Interviewer: The target is a STAS/SEC14 domain-containing protein from Alphaproteobacteria: MNDYSITTDTRRGLLHIEMRGYWTQQIFDQFAAEYLDALKRMKSAGGLQLALVDGREFSIQAKEISEQFGALIASCKPLHARRTATVVPSHLNKLQAERAGGDLAARYFIDMTEARAWLFGAEAKAA

The starting minibinder is: MKKIYTAKLKITDKNGKSVTLTKEVEEDKLYEFLDEVQEAVEKFAKKNGGKIVVKVTIKEKEN

Backbone model:
């Protein structure tokens, strides 16, 4: 089972990320490089509109890894999507992610159906 | 009225043996509990070369 996957859809401006398990420093470093590369490609292709982060199998991480996530997200702020839905497996994972993510325009969900409805349905309503 | 959660943490080591922590946690103590969980997970991961499985269940306690 992969520790993560990153899928880009440049036609729709959509970034889909899956994250799983307990990460070592090596896994985080690989993810950070691939994440930045995906953001740059999306920027070159017309910009990132929506992001869906599926963290339903993502464990509570070490403090150092969680802090590095926060730093990575902050460093990439100019490249972020207009809307990000992040799905977490528990309220405790939500708290860890919120503490790490700071003032991002991300919204956290436990339920994937609610996350998708918010992410794609809000766009439809705004039209 | 304070919300109380029933939290269960299960960490399975590289040999398939598990340790379980079950605790009732008041809502205003959830960040302290998060710190406890992070410390426990880090200790188990160091002993197991990062080869651990971590499951967390947290639910609001029903009356």
């Amino acid at each position: 089972m992969n520790d993560y996957s990153i899928t880009t859809d440049t036609r729709r401006g959509l970034l889909h990320i899956e994250m799983r398990g307990y990460w070592t420093q090596q896994i985080f470093d690989q993810f950070a490089a691939e994440y930045l590369d995906a953001l740059k490609r999306m920027k070159s292709a017309g910009g990132l509109q929506l992001a869906l982060v599926d963290g339903r199998e993502f464990s509570i991480q070490a403090k150092e890894i969680s802090e590095q996530f926060g730093a990575l997200i902050a460093s990439c702020k100019p490249l972020h999507a207009r809307r990000t839905a992040t799905v977490v497996p528990s309220h405790l994972n939500k708290l860890q992610a919120e503490r790490a993510g700071g003032d991002l325009a991300a919204r956290y969900f436990i339920d994937m159906t609610e996350a998708r409805a918010w992410l794609f349905g809000a766009e439809a309503k705004a039209a | 009225m304070k919300k109380i959660y029933t939290a269960k943490l299960k960490i399975t080591d590289k040999n398939g043996k598990s340790v379980t922590l079950t605790k009732e946690v008041e809502e205003d103590k959830l960040y302290e509990f998060l710190d406890e969980v992070q410390e426990a997970v880090e200790k188990f991961a160091k002993k197991n070369g990062g080869k651990i499985v971590v499951k967390v269940t947290i639910k609001e306690k029903e009356n």

Where do they meet?

Designer: Every structure and outcome here is a computed prediction, not a laboratory measurement. The binder's first helix lies against target I60, L92 and L95, with binder D35 forming a salt bridge to target R99 and binder E42 hydrogen-bonding to the backbone of target K63. Its third strand runs past target Y22, S59, S90 and H91. Each round modifies the template, the best design so far.

Interviewer: Is predicted binding worse or better with F33Y and D35P?

Designer: Worse. In the template, F33 rests on target L92 and D35 pairs with target R99, but the variant cannot be placed reliably. Proline removes the charge and probably distorts the helix.

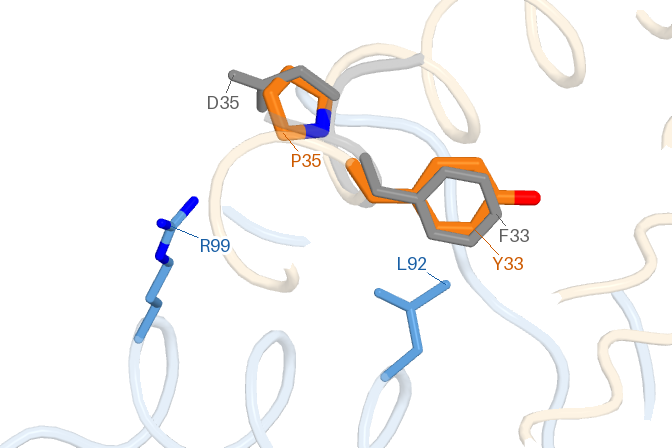
F33Y and D35P beside target L92 and R99, with old side chains gray, new ones orange and target residues blue. In every panel, a dashed line is a polar contact in that particular model; the discussion ignores those that don't recur across predictions.

Interviewer: So if I introduce Y31F and L34V, does predicted binding go down?

Designer: Yes, it drops sharply, leaving no dependable pose. Helix residue L34 normally nestles among target I60, L92, Q96 and R99, while Y31 covers target L95 and R99. Valine may be too short, though losing tyrosine's hydroxyl could also matter.

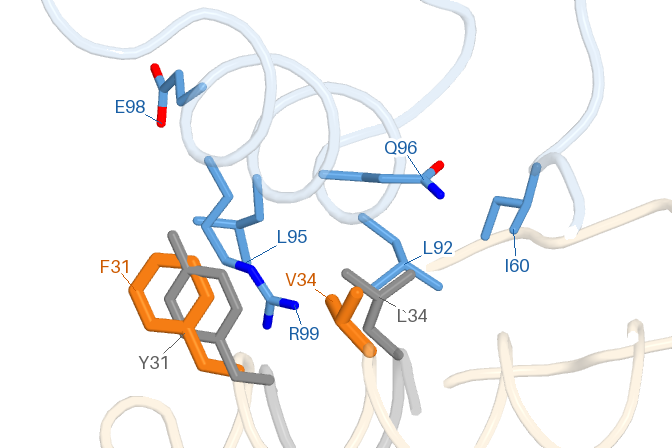
L34V and Y31F near target I60, L92, L95 and R99.

Interviewer: Should I expect L34R and I52V to leave binding intact, or change it?

Designer: Expect a change for the worse, with uncertain docking. Arginine brings a positive charge toward hydrophobic target residues and R99, a likely mismatch. Valine also shortens the strand side chain touching target Y22.

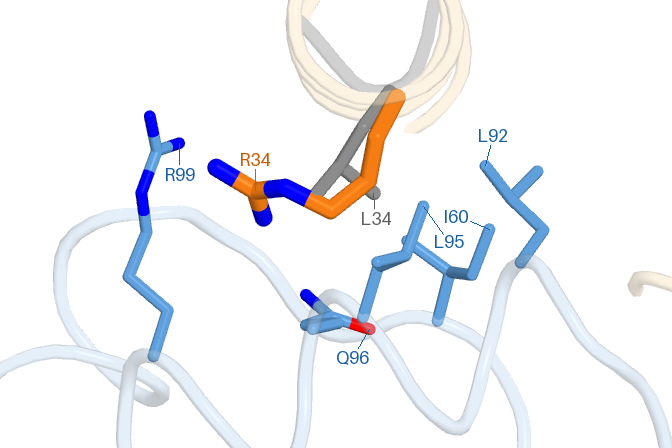
L34R among target I60, L92, Q96 and R99.

Interviewer: Is modelled binding worse or better with G50D and I58V?

Designer: Better, and this becomes the template. Loop residue G50 only grazes target Y22, whereas aspartate reaches target T24. On the strand, V58 keeps target H91 but gives up S90. The added loop contact may explain the gain, but neither substitution appears alone.

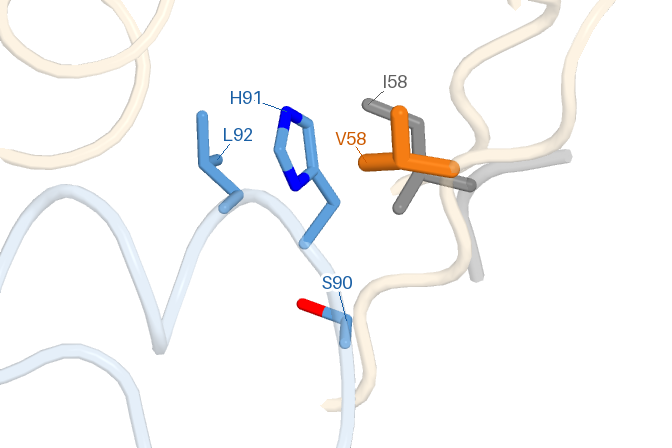
I58V beside target S90, H91 and L92.

Interviewer: If I introduce L34K and E42M, does computed binding go down?

Designer: Yes, steeply, and no clear pose emerges. Lysine puts charge where leucine meets target I60, L92 and L95, and methionine cannot reproduce glutamate's hydrogen bond to the target K63 backbone. Either could be costly.

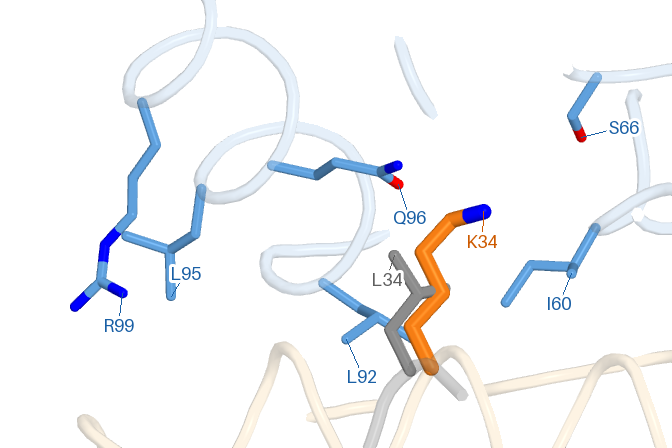
L34K among target I60, L92, L95 and R99.

Interviewer: Should I expect V41I, V54I and V56P to preserve binding, or change it?

Designer: The prediction is far worse, with no trustworthy placement. The three valines touch target Y22, S59 and L92, respectively. Proline is my suspect, because it lacks the backbone hydrogen that strands use to pair.

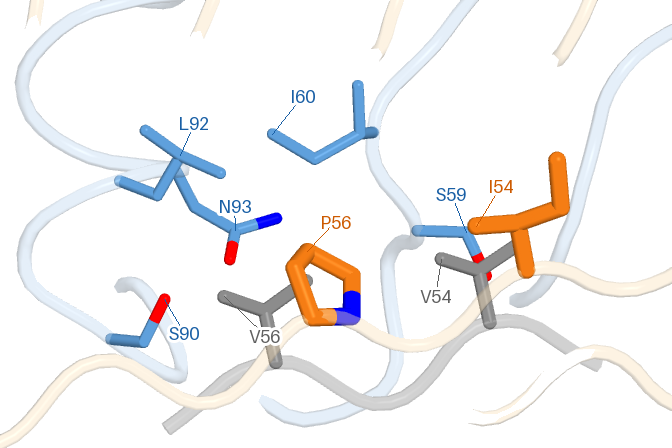
V56P and V54I near target S59, I60 and L92.

Interviewer: Is predicted binding worse or better with Q38I and V56A?

Designer: Better, so both carry forward. Helix position 38 loses its hydrogen bond to target R99 but now lies against target A62 as well as K63. A56 exchanges packing against target L92 for a backbone hydrogen bond to target S90. Binder L34 loses contact with target I60 and R99, so the gain may reflect a resettling of helix and strand together.

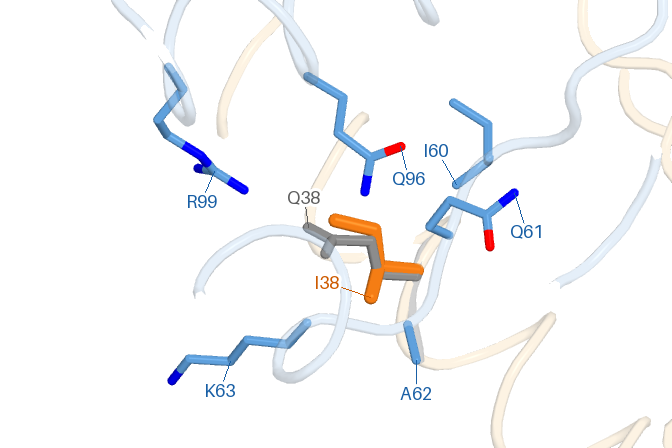
Q38I beside target A62, K63 and R99.

Interviewer: So if I add I38V and V54P, does modelled binding go down?

Designer: Yes, it drops, and the contacts don't explain why. V38 still meets target A62 and K63. P54 adds target Y22 and a backbone hydrogen bond to target S59, while binder T57 gains target S90.

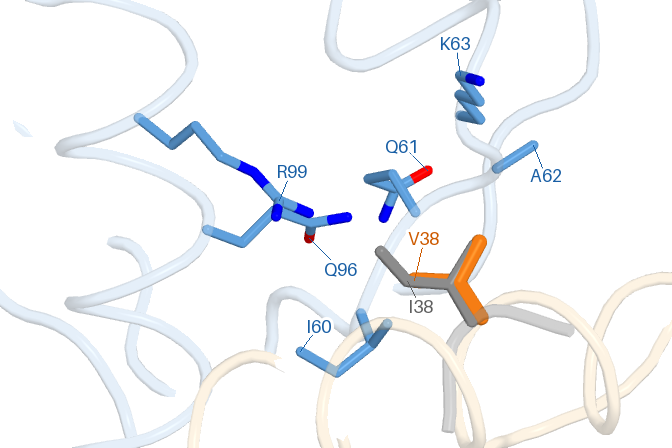
I38V near target A62 and K63.

Interviewer: Should I expect L9V, V41I and V54I to leave binding intact, or change it?

Designer: Expect a change for the better, giving a new template. I41 adds target I60 to its Y22 contact, and I54 spans target Y22 and S59. V9, on the first strand, just brushes target L92. Binder Y5 gains contact with target H91, although binder V37, A45 and A56 lose contacts. The larger side chains plausibly fill space around target Y22, and their success here points toward V56P as the earlier problem.

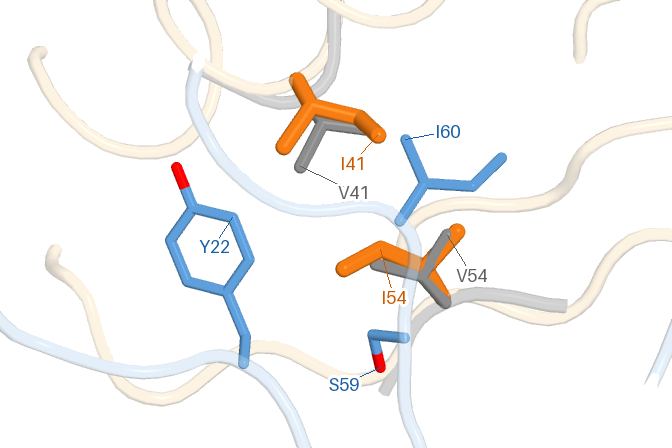
V54I and V41I beside target Y22, S59 and I60.

Interviewer: Is computed binding worse or better with D35A and I41Y?

Designer: Far worse, without a credible pose. Alanine cannot form the salt bridge to target R99, and tyrosine may crowd the space by target Y22 and I60 that isoleucine occupies.

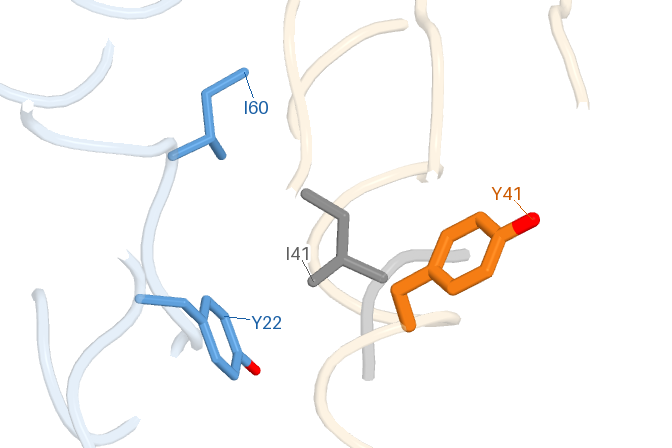
I41Y laid onto the earlier design's pose, near target Y22 and I60.

Interviewer: If I introduce Y31T, I52V and V58P, does predicted binding fall?

Designer: Yes, a long way. T31 scarcely reaches target L95 and R99, V52 lets go of target Y22, and P58 leaves target H91 and L92. Binder L30 and D50 lose their packing too, suggesting that the interface loosens at both ends.

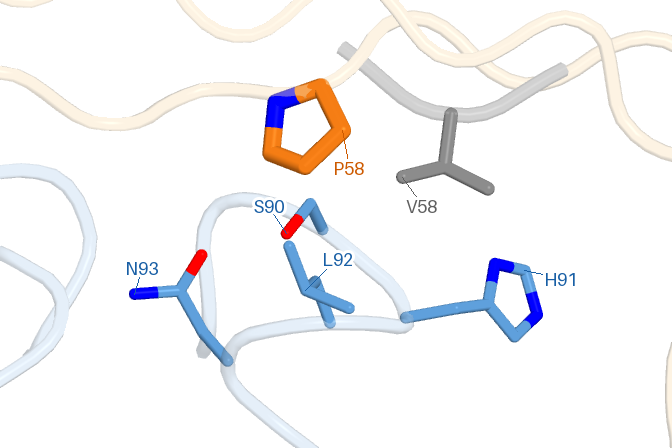
V58P near target S90, H91 and L92.

Interviewer: Should I expect E42K and A56P to preserve binding, or alter it?

Designer: Alter it, for the worse in the prediction. K42 only skims target Y22 and E64, giving up target A62 and the hydrogen bond to the K63 backbone. Lysine's side chain cannot accept such a bond, and P56's closer contact with target S90 apparently does not compensate.

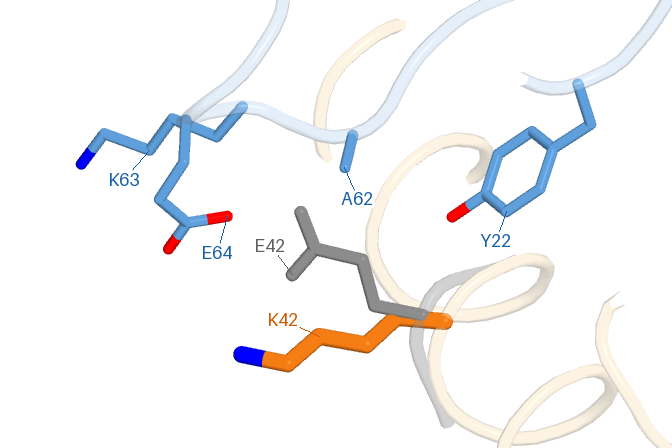
E42K near target Y22, A62, K63 and E64.

Interviewer: Is modelled binding worse or better with Y31W, I38Y and A56Q?

Designer: Far worse. W31 retains target L95 and R99, Y38 hydrogen-bonds to target Q96, and Q56 bonds to the target I60 backbone. However, binder I41 loses target I60, position 38 loses target A62, and E42 loses its hold on target A62 and K63. The extra bulk may displace the helix, costing more than the new bonds return.

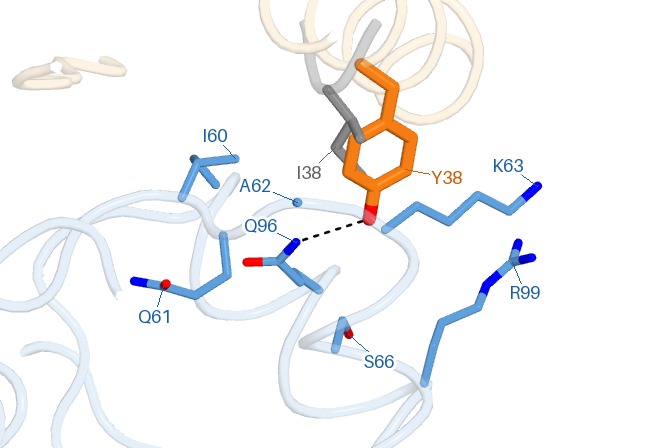
I38Y among target A62, K63 and Q96.

Interviewer: So with L34D and I41M, does computed binding go down?

Designer: Yes, severely, and the binder has no settled position. Aspartate is short and charged, probably a poor replacement for leucine against target L95 and Q96. Flexible methionine may also fit target Y22 and I60 less neatly than isoleucine.

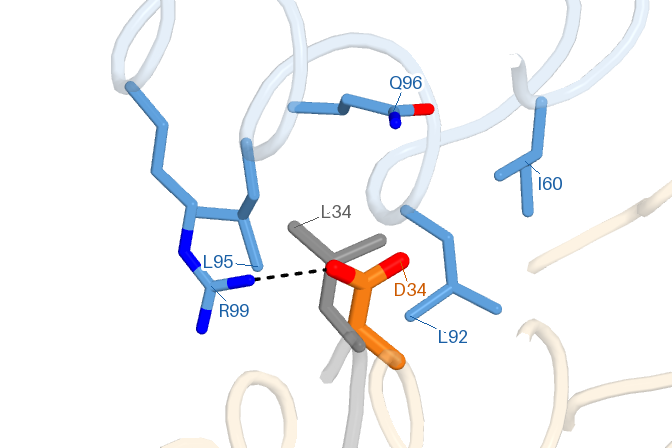
L34D near target L92, L95 and Q96.

Interviewer: Should I expect L34P, E42D and D50E to leave binding intact, or change it?

Designer: Expect it to be much worse, with the pose unresolved. Proline likely disrupts the helix, aspartate may fall short of the target K63 backbone, and glutamate lengthens the side chain beside target T24. Their effects cannot be separated.

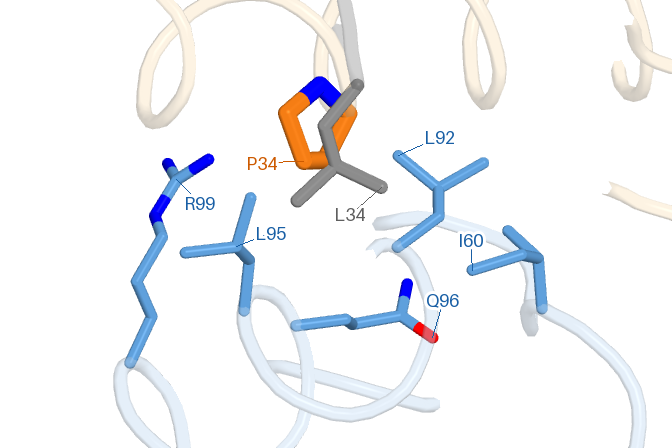
L34P beside target L92, L95 and Q96.

Interviewer: Is predicted binding worse or better with I38G and A56V?

Designer: Much worse. Glycine abandons target A62 and K63 and may destabilize the helix. Restoring V56 recovers target L92, but binder V58 loses that same partner, so the strand seems to gain little.

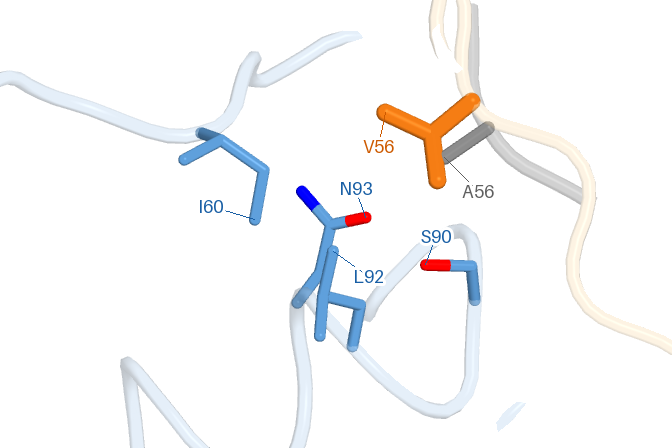
A56V near target I60, S90, L92 and N93.

Interviewer: If I introduce Y5T, L34V and V37I, does modelled binding drop?

Designer: Yes, greatly, and no placement is convincing. Threonine removes the ring lying against target H91, and valine shortens the reach toward target L95 and Q96. Enlarging V37, which only grazes target I60 and L92, apparently offers no rescue.

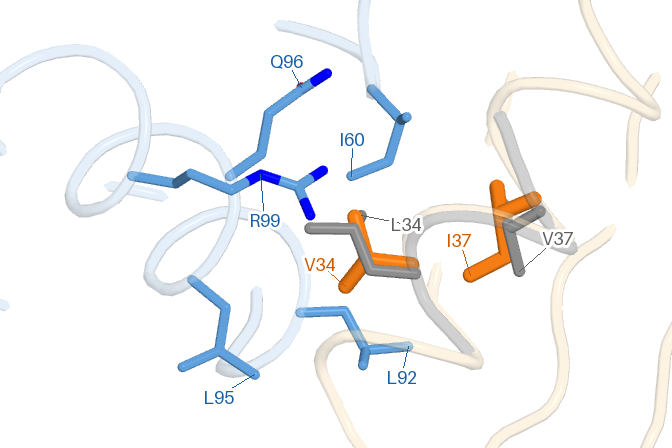
L34V and V37I near target I60, L92, L95 and Q96.

Interviewer: Should I expect Y5W and I41S to leave binding as it is, or change it?

Designer: Expect an improvement, and both join the template. W5 keeps target H91, now with a larger ring system. S41 hardly touches target Y22 and leaves I60, while binder I54 gains target I60 and a backbone hydrogen bond to target S59. A smaller helix residue may let the strand settle closer, though tryptophan could equally contribute.

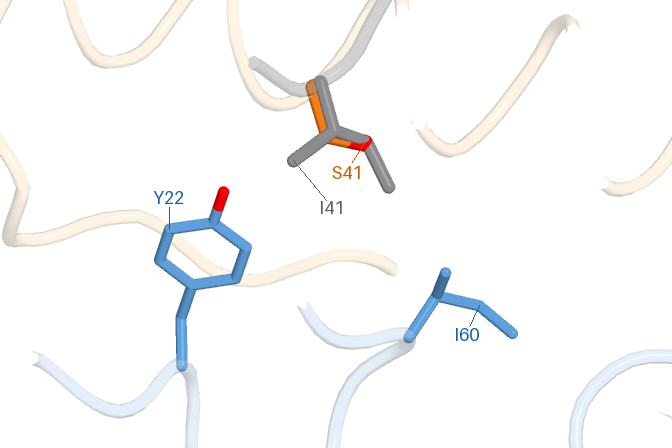
I41S beside target Y22 and I60.

Interviewer: Is computed binding worse or better with Y31L and I52R?

Designer: Far worse. L31 keeps target L95 and R99 and adds Q96, but R52 scarcely meets target Y22. Binder F33 loses target L92, and L34 loses target L95 and Q96. New hydrogen bonds, from binder E27 to target H91 and binder E42 to target Y22, seem unable to replace that packing.

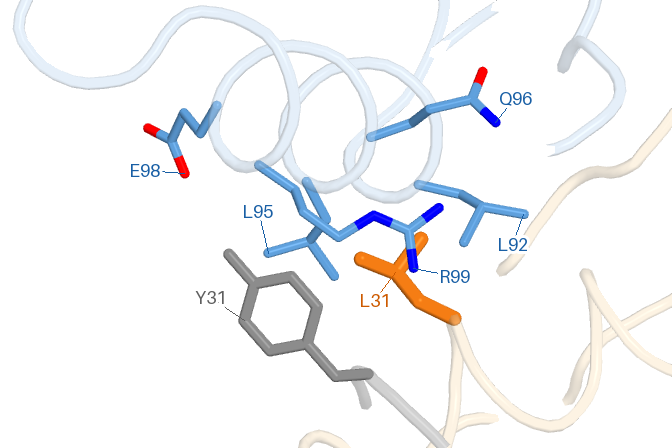
Y31L near target L95, Q96 and R99.

Interviewer: Which design comes out best overall?

Designer: The template carrying Y5W, L9V, Q38I, V41S, G50D, V54I, V56A and I58V. It is predicted to bind far better than the start, with a confidently modelled interface. Its sequence is: MKKIWTAKVKITDKNGKSVTLTKEVEEDKLYEFLDEVIEASEKFAKKNGDKIVIKATVKEKEN

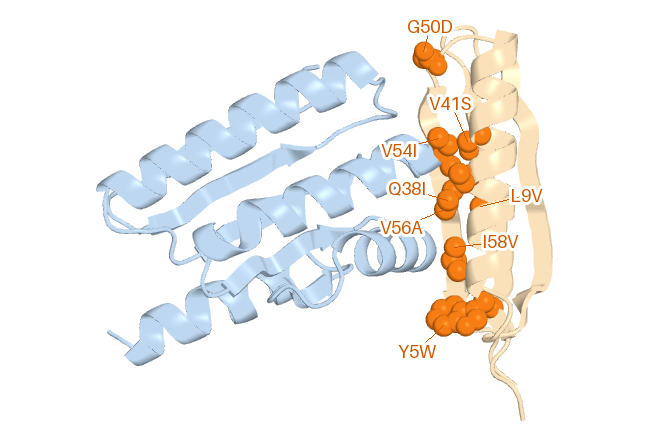
The final complex, with the target pale blue, the binder pale orange and side chains that differ from the start as orange spheres.

Interviewer: What does this target want from a binder?

Designer: The predictions favor a hydrophobic helix face, with binder L30, Y31, F33, L34 and V37 covering target I60, L92 and L95. Leucine looks especially important at 34, since every variant replacing it fares worse. Alongside, they favor I38 against target A62 and K63, an acidic D35 for target R99, and E42 for the target K63 backbone.

On the binder's strands, they favor an aromatic residue at 5 and valine at 58 against target H91, and isoleucines at 52 and 54 around target Y22, with loop residue D50 reaching target T24. Small residues suit binder positions 41 and 56 in the best design.

They argue against proline in the interface helix or strand, charge at 34, bulky rings at 38 or 41, and trading central packing for extra hydrogen bonds. Because the substitutions always come in combination, each preference for a single position remains an inference.